# Mutating a nanobody against a HicB family antitoxin

The target, a type II toxin-antitoxin system HicB family antitoxin from Hyphomicrobiales: MRHFLAILEDAGPNHAVGVWFPDVPGCFSAGDTFDEALVNAREALASHLALLRSEGAALPSPRTIEELKRDSEVAGELKDYIVAAVDYDEAAISEAAE

The starting nanobody: QVQLVESGGGLVQAGDSLRLSCAASGRIPSGYTMGWFRQAPGKERERVASIKLLDGTTDYADSVKGRFTISRDNAKRTLYLQMNTLKPEDTAVYYCAAISFTGKEYWGQGTQVTVSS

The predicted pose of the binder on its target:
């Protein structure tokens, strides 16, 4: 199992918990709770990567937390928000593309 | 709480150029889209241009394509709108906004742009 790091934002009671991936532009998820948002994020990530593979697009490469900390565009978010590792099955993604 | 402050508006003649700036008081999360909106008197607010912060993807209203350019300077936390070949129809209050995927919104107070013939 490999993972992409995701950022979760709880924007208050009138907004869902939002999820985005610094290394997977265009992949978003949401949920009414943090747990729901994480479950949905796993599904969103798998679907997004499978779509990219099926279209012949290059898959993004996941960065580690230490690598993200060195990216000035992202480092502040790692301090301000909840960060989660979202697993994906690399073999399943490759198999789906075939 | 992030505050957005627009500047650079004014009175110009048709055909002139103008550059709007939007300063953010704090970090805008990379998962947000930032954009420029405008509202002319008696009309609904409309999107003019937007930029996704994570990958830089831009989108423009048809009425401004080829004339306006959105950009940003991440180090200065500033969003720009370069407006070329201005027309009287571009007269409006221009607003800067940052909008999350889940609908959270930050808006500036607006800056007036007036284009005379």
């Amino acid at each position: 199992m490999r993972h992409f790091l995701a950022i979760l934002e709880d924007a208050g009671p009138n907004h869902a918990v939002g999820v985005w991936f610094p290394d997977v532009p265009g992949c978003f998820s949401a949920g009414d709770t943090f747990d729901e948002a994480l479950v949905n994020a796993r599904e969103a990530l798998a679907s997004h990567l499978a779509l990219l593979r099926s279209e012949g697009a290059a898959l993004p490469s996941p960065r580690t937390i230490e690598e993200l900390k060195r990216d000035s565009e992202v480092a502040g978010e790692l301090k301000d928000y909840i960060v989660a590792a979202v697993d994906y099955d690399e073999a399943a993604i490759s198999e789906a593309a075939e | 709480q992030v505050q957005l402050v627009e500047s650079g508006g004014g009175l110009v003649q048709a055909g002139d150029s103008l550059r709007l700036s939007c300063a953010a008081s704090g970090r805008i999360p990379s998962g947000y889209t930032m954009g420029w909106f405008r509202q002319a008197p008696g009309k609904e607010r409309e999107r003019v241009a937007s930029i996704k912060l994570l990958d830089g993807t831009t989108d423009y209203a048809d009425s401004v394509k080829g004339r306006f350019t959105i950009s940003r300077d991440n180090a200065k936390r500033t969003l720009y709108l370069q407006m070329n070949t201005l027309k009287p129809e571009d007269t409006a209050v221009y607003y800067c906004a940052a909008i999350s995927f889940t609908g959270k919104e930050y808006w500036g107070q607006g800056t007036q742009v007036t284009v005379s013939s």

The site spans target strands carrying E9, W20 and S29, loops carrying H15, P25, F28 and E73, and the helical residues G76, E77 and D80. Numbering is sequential along each chain, with no antibody scheme.

Every structure and effect on binding here is computed, not measured. Each trial mutates the template, the best nanobody so far.

## D55P

In CDR2, D55 lies against target P25. Would you expect D55P to destabilise the complex?

Yes, it is predicted to. Proline still touches P25, so the contacts offer no explanation; its ring may restrict the loop's backbone. The template stays.

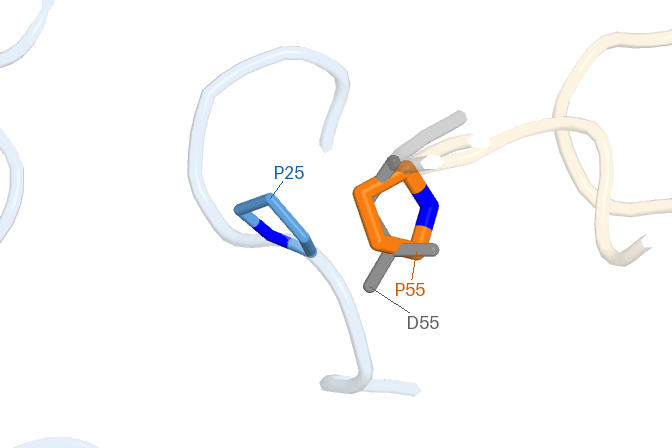
D55P beside target P25, with the old side chain gray, the new one orange and target residues blue. The close-ups each come from a single predicted structure, whose polar contacts are dashed; the text goes by what most predictions agree on, which may be fewer bonds.

## D55Y and G103R

D55 touches target P25, while G103 in CDR3 only grazes target H15. In which direction do D55Y and G103R push binding?

Sharply downward, in the prediction, and no reliable pose emerges. Either large side chain might crowd the interface. Neither is kept.

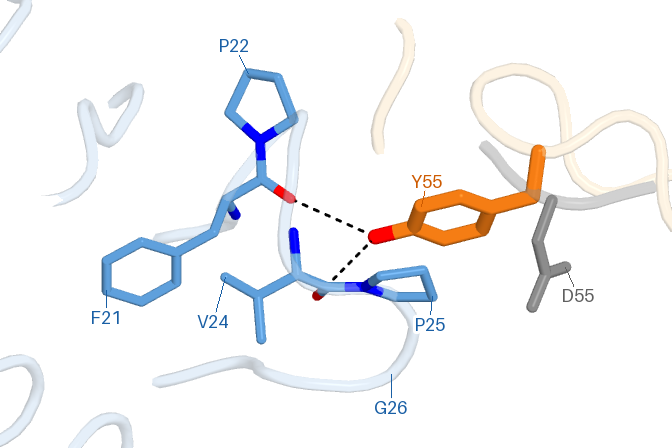
D55Y near target F21, P22, V24, P25 and G26.

## S30M

S30 in CDR1 hydrogen-bonds to target W20 and E77, with a further backbone bond to E77. How would you characterise the outcome of S30M?

Predicted binding is impaired. Methionine rests against target E73 and E77 and keeps the backbone bond, but losing the hydroxyl's two bonds probably outweighs that packing. Serine stays.

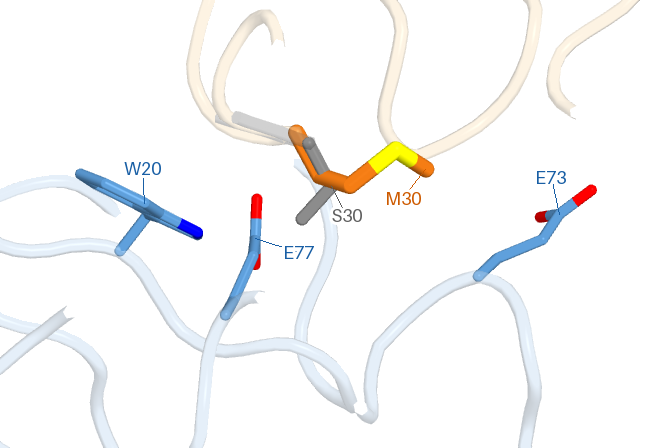
S30M among target W20, E73 and E77.

## R27K and S30T

In CDR1, R27 lies against target G76 and forms a salt bridge with D80, while S30 bonds to target W20 and E77. Where does the R27K, S30T variant land relative to the template?

Above it in predicted binding, so it becomes the template. Lysine turns to target E73, touching it and hydrogen-bonding to its backbone. Threonine keeps serine's bonds and adds packing against E77, plausibly through its methyl group. This trial alone cannot divide the credit.

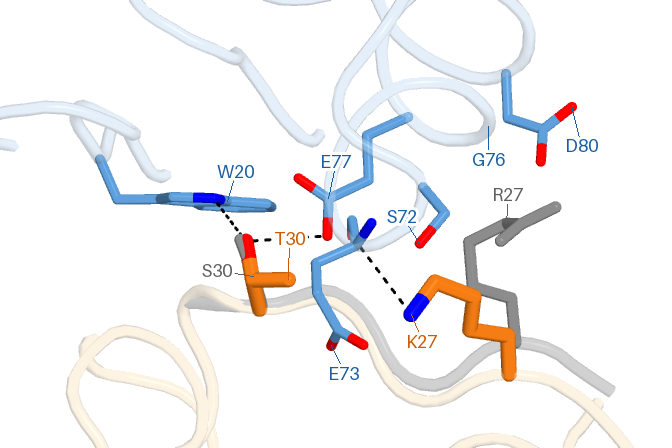
R27K and S30T with target W20, E73, G76, E77 and D80.

## L54Y

L54 in CDR2 nestles against target P22 and P25. How does L54Y compare with the template?

It probably underperforms. Tyrosine leaves P22 and lies on target P25, G26 and F28. Binder P29 gains contact with target E77, and binder K76 a salt bridge with target E73. However, K27 loses its bond to the E73 backbone, T30 its bond to target W20, and D55 its contact with P25. The larger ring seems to shift the whole nanobody, and leucine stays.

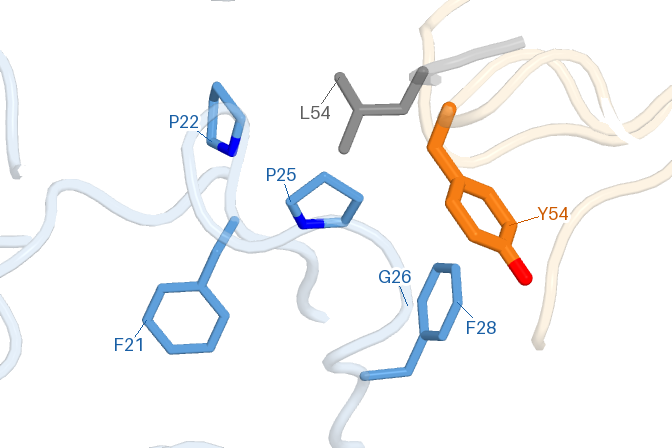
L54Y beside target P22, P25, G26 and F28.

## T102V

T102 in CDR3 sits against target A16. Would you expect T102V to destabilise the complex?

No, the complex is likely stabilised, and V102 joins the template. Valine keeps the A16 contact and gains a backbone hydrogen bond to target H15, while binder K104 gains contact with target A11. Replacing a hydroxyl with a methyl probably suits the nonpolar alanine and lets the loop settle closer.

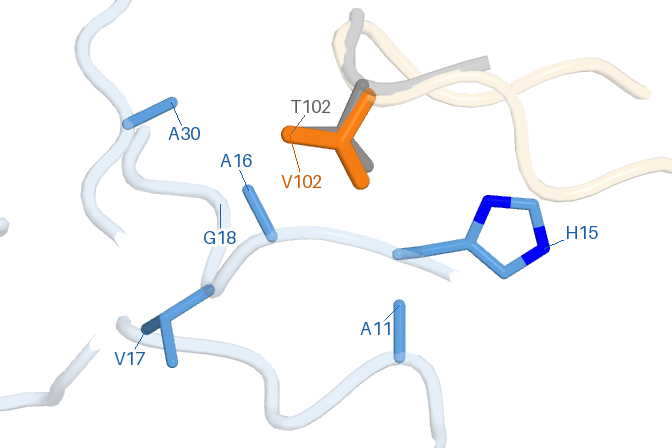
T102V near target A11, H15 and A16.

## K27R

K27 now touches target E73, forming both a salt bridge and a hydrogen bond to its backbone. In which direction does K27R push binding?

Nowhere much; predicted binding stays about level, and the template keeps lysine. Arginine returns to target G76 and D80, exchanging one salt bridge for another. This suggests that S30T supplied the earlier gain.

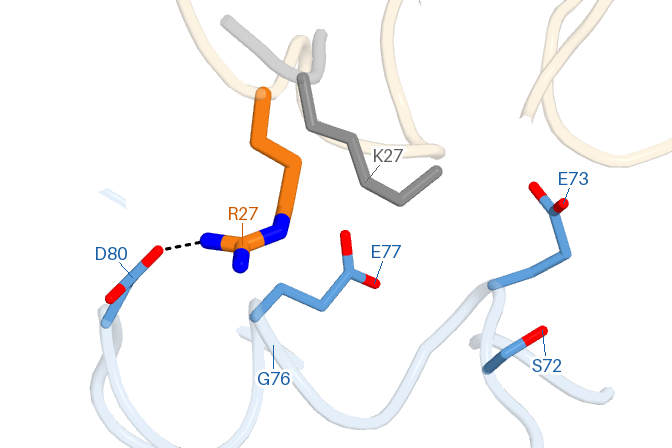
K27R with target E73, G76 and D80.

## P29R, F101Y and K104I

Binder P29 in CDR1 rests on target W20 and Y81. In CDR3, F101 covers target F28, S29 and A30, and K104 touches target A11 and H15. How would you characterise the outcome of P29R, F101Y and K104I together?

Predicted binding is severely impaired, with no dependable pose. Arginine may fit poorly against the two aromatic rings, but any of the three mutations could be responsible. All are dropped.

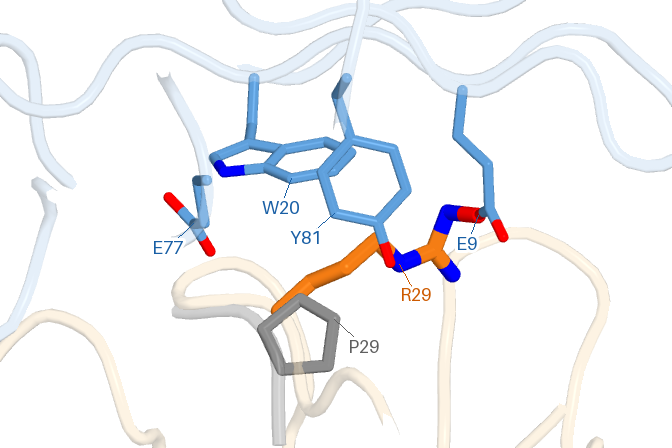
P29R among target E9, W20, E77 and Y81.

## T30S and K104I

T30 bonds to target W20 and E77 and packs against the latter; K104 touches target A11 and H15. Where does the T30S, K104I variant land?

Far below the template in predicted binding, with its placement uncertain. Serine worked at position 30 in the starting design, so suspicion falls on isoleucine, which is branched, uncharged and shorter than lysine. K104I is not tested alone, however. The template stands.

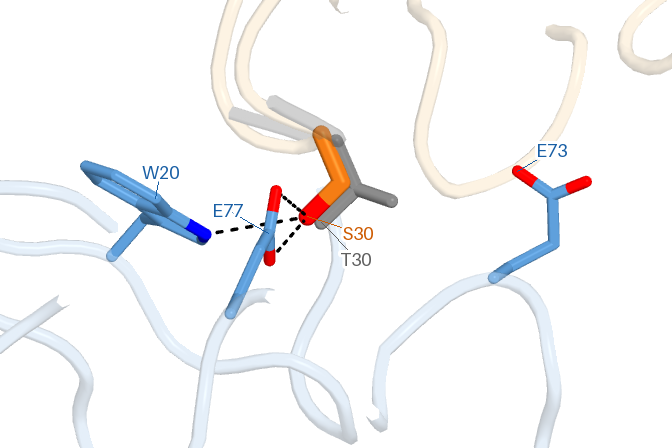
T30S with target W20, E73 and E77.

## F101K, V102S and G103H

F101 covers target F28, S29 and A30, V102 contacts target H15 and A16, and G103 brushes H15. How does the F101K, V102S, G103H variant compare with the template?

It probably underperforms by a wide margin, and its pose is unresolved. Two hydrophobic side chains turn polar and a glycine gains bulk, any of which could unseat CDR3. None is retained.

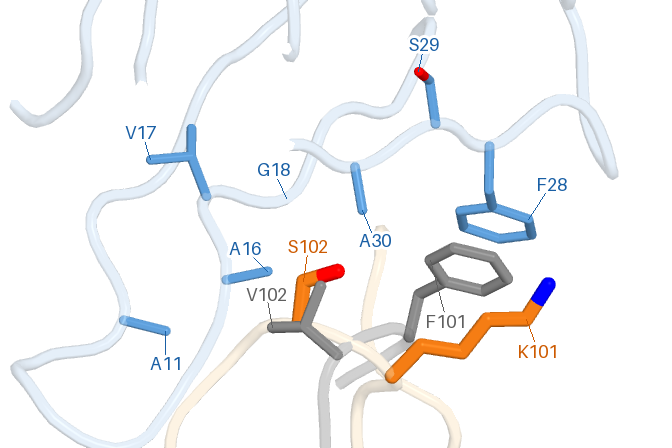
F101K and V102S, overlaid on the template's pose, with target A16, F28, S29 and A30.

## F101V and V102H

F101 lies across target F28, S29 and A30, and V102 touches target A16 and bonds through its backbone to H15. Would you expect F101V and V102H to destabilise the complex?

Yes, greatly, according to the prediction. Valine contacts target G18, W20 and F28, leaving S29 and A30. Histidine touches target A11, H15 and A16, but the backbone bond disappears. Binder K104 loses A11, and K27 loses its salt bridge with target E73 while gaining a bond to the target's S72 backbone. The new shapes seem to reseat the loop less snugly. Both are discarded.

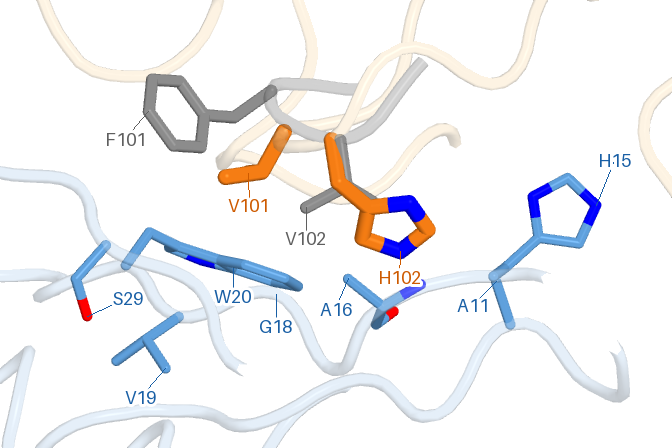
F101V and V102H with target A11, H15, A16, G18 and W20.

## P29R and F101M

Binder P29 meets target W20 and Y81, and F101 meets target F28, S29 and A30. In which direction do P29R and F101M push binding?

Steeply downward, as modelled, leaving no trustworthy pose. Two rigid rings give way to flexible chains, and either loss could matter. The template is unchanged.

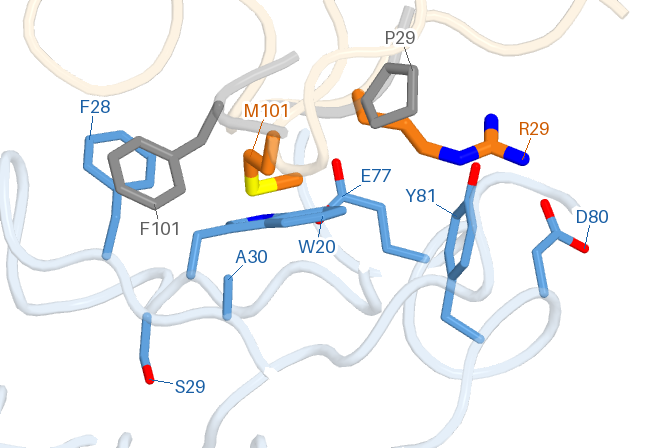
P29R and F101M, overlaid on the template's pose, with target W20, F28, S29, A30 and Y81.

## Y32L and L54Y

Y32 in CDR1 lies against target E9 and hydrogen-bonds to it; L54 touches target P22 and P25. How would you characterise the outcome of Y32L with L54Y?

Predicted binding is badly impaired, and the pose is uncertain. L54Y already carries a penalty alone, and leucine at 32 has no hydroxyl to offer E9, which probably adds to it. Neither goes forward.

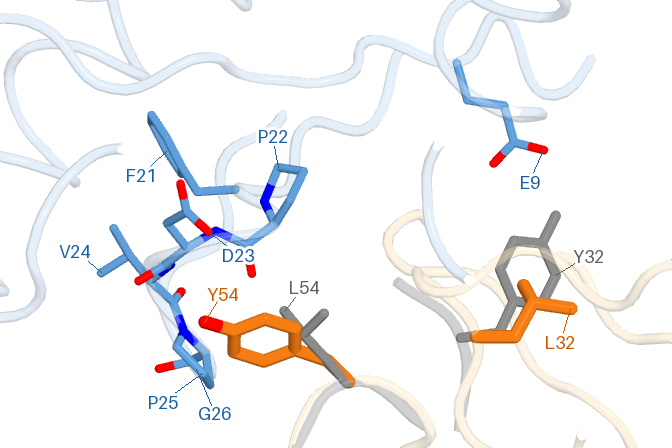
Y32L and L54Y, overlaid on the template's pose, with target E9, P22 and P25.

## P29D and L54F

Binder P29 sits on target W20 and Y81, and L54 on target P22 and P25. Where does the P29D, L54F variant land?

Far below the template in the prediction, without a settled pose. Aspartate would bring negative charge to an aromatic patch near target E77, and phenylalanine may be too bulky, as tyrosine seems to be. Their effects cannot be separated, and both are dropped.

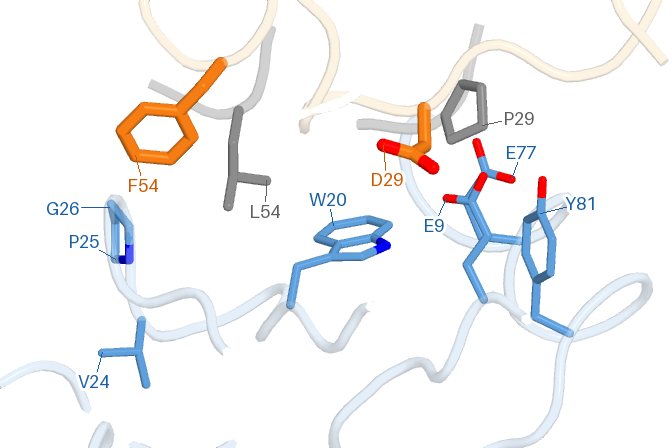
P29D and L54F with target W20, P25, E77 and Y81.

## K27R, K52M and D55G

K27 pairs with target E73. In CDR2, K52 has no lasting target contact, and D55 touches target P25. How does the K27R, K52M, D55G variant compare with the template?

It probably outperforms it, and all three mutations enter the template. Arginine again reaches target G76 and D80, methionine adds a hydrophobic contact with target F28, and glycine hardly meets P25. Since K27R alone is about neutral, the gain likely comes from CDR2, through the new packing, a freer backbone or both.

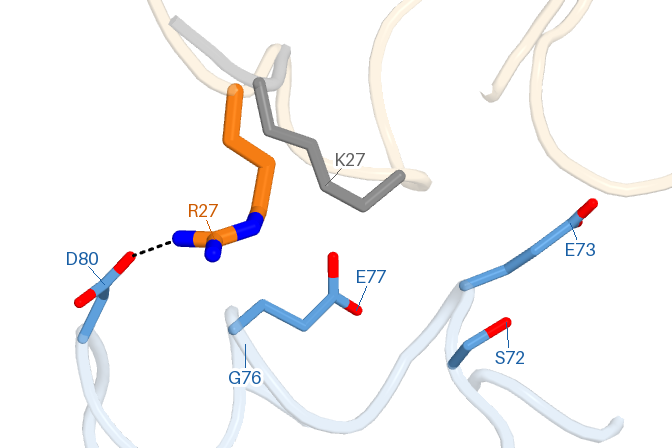
K27R near target E73, G76 and D80.

## L54S

L54 still rests against target P22 and P25. Would you expect L54S to destabilise the complex?

Yes, it is likely destabilised. Serine keeps P25 but loses P22, and is probably too small and polar to cover both prolines. Leucine stays.

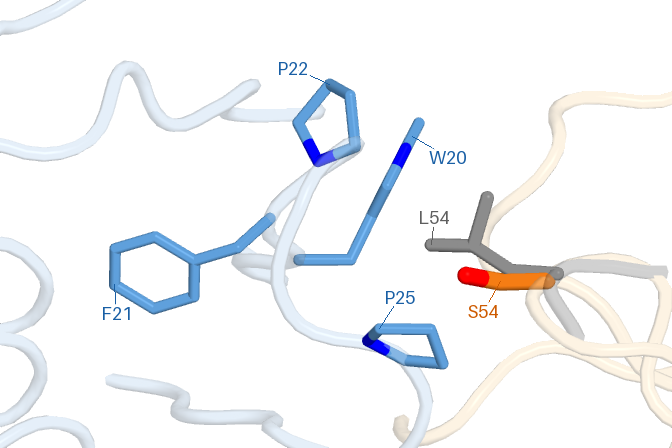
L54S near target W20, F21, P22 and P25.

## What the target wants

The best design carries S30T, K52M, D55G and T102V, with arginine back at position 27: QVQLVESGGGLVQAGDSLRLSCAASGRIPTGYTMGWFRQAPGKERERVASIMLLGGTTDYADSVKGRFTISRDNAKRTLYLQMNTLKPEDTAVYYCAAISFVGKEYWGQGTQVTVSS

Its predicted binding is far better than the starting nanobody's, and its modelled interface is confident.

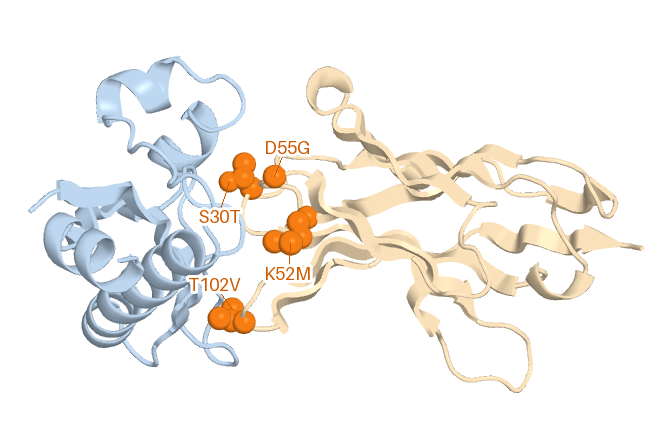
The final complex, with the target pale blue, the nanobody pale orange and side chains that differ from the start as orange spheres.

In CDR1, the predictions favor a positive charge at 27 for target D80 or E73, and a small hydroxyl side chain at 30, apparently best threonine, for target W20 and E77. Binder P29 rests on target W20 and Y81, Y32 bonds to target E9, and framework N74 bonds to target E73.

In CDR2, they favor a medium-sized aliphatic residue at 54 for target P22 and P25, and methionine at 52, against target F28, together with glycine at 55. In CDR3, they favor valine at 102 beside target A16, with F101 over target F28, S29 and A30 and K104 along target A11 and H15.

They disfavor methionine at 30, tyrosine or serine at 54, and proline at 55. Every variant replacing binder P29, Y32, F101, G103 or K104 fares far worse in the predictions, so these are safest left alone, although each is only ever changed alongside other mutations.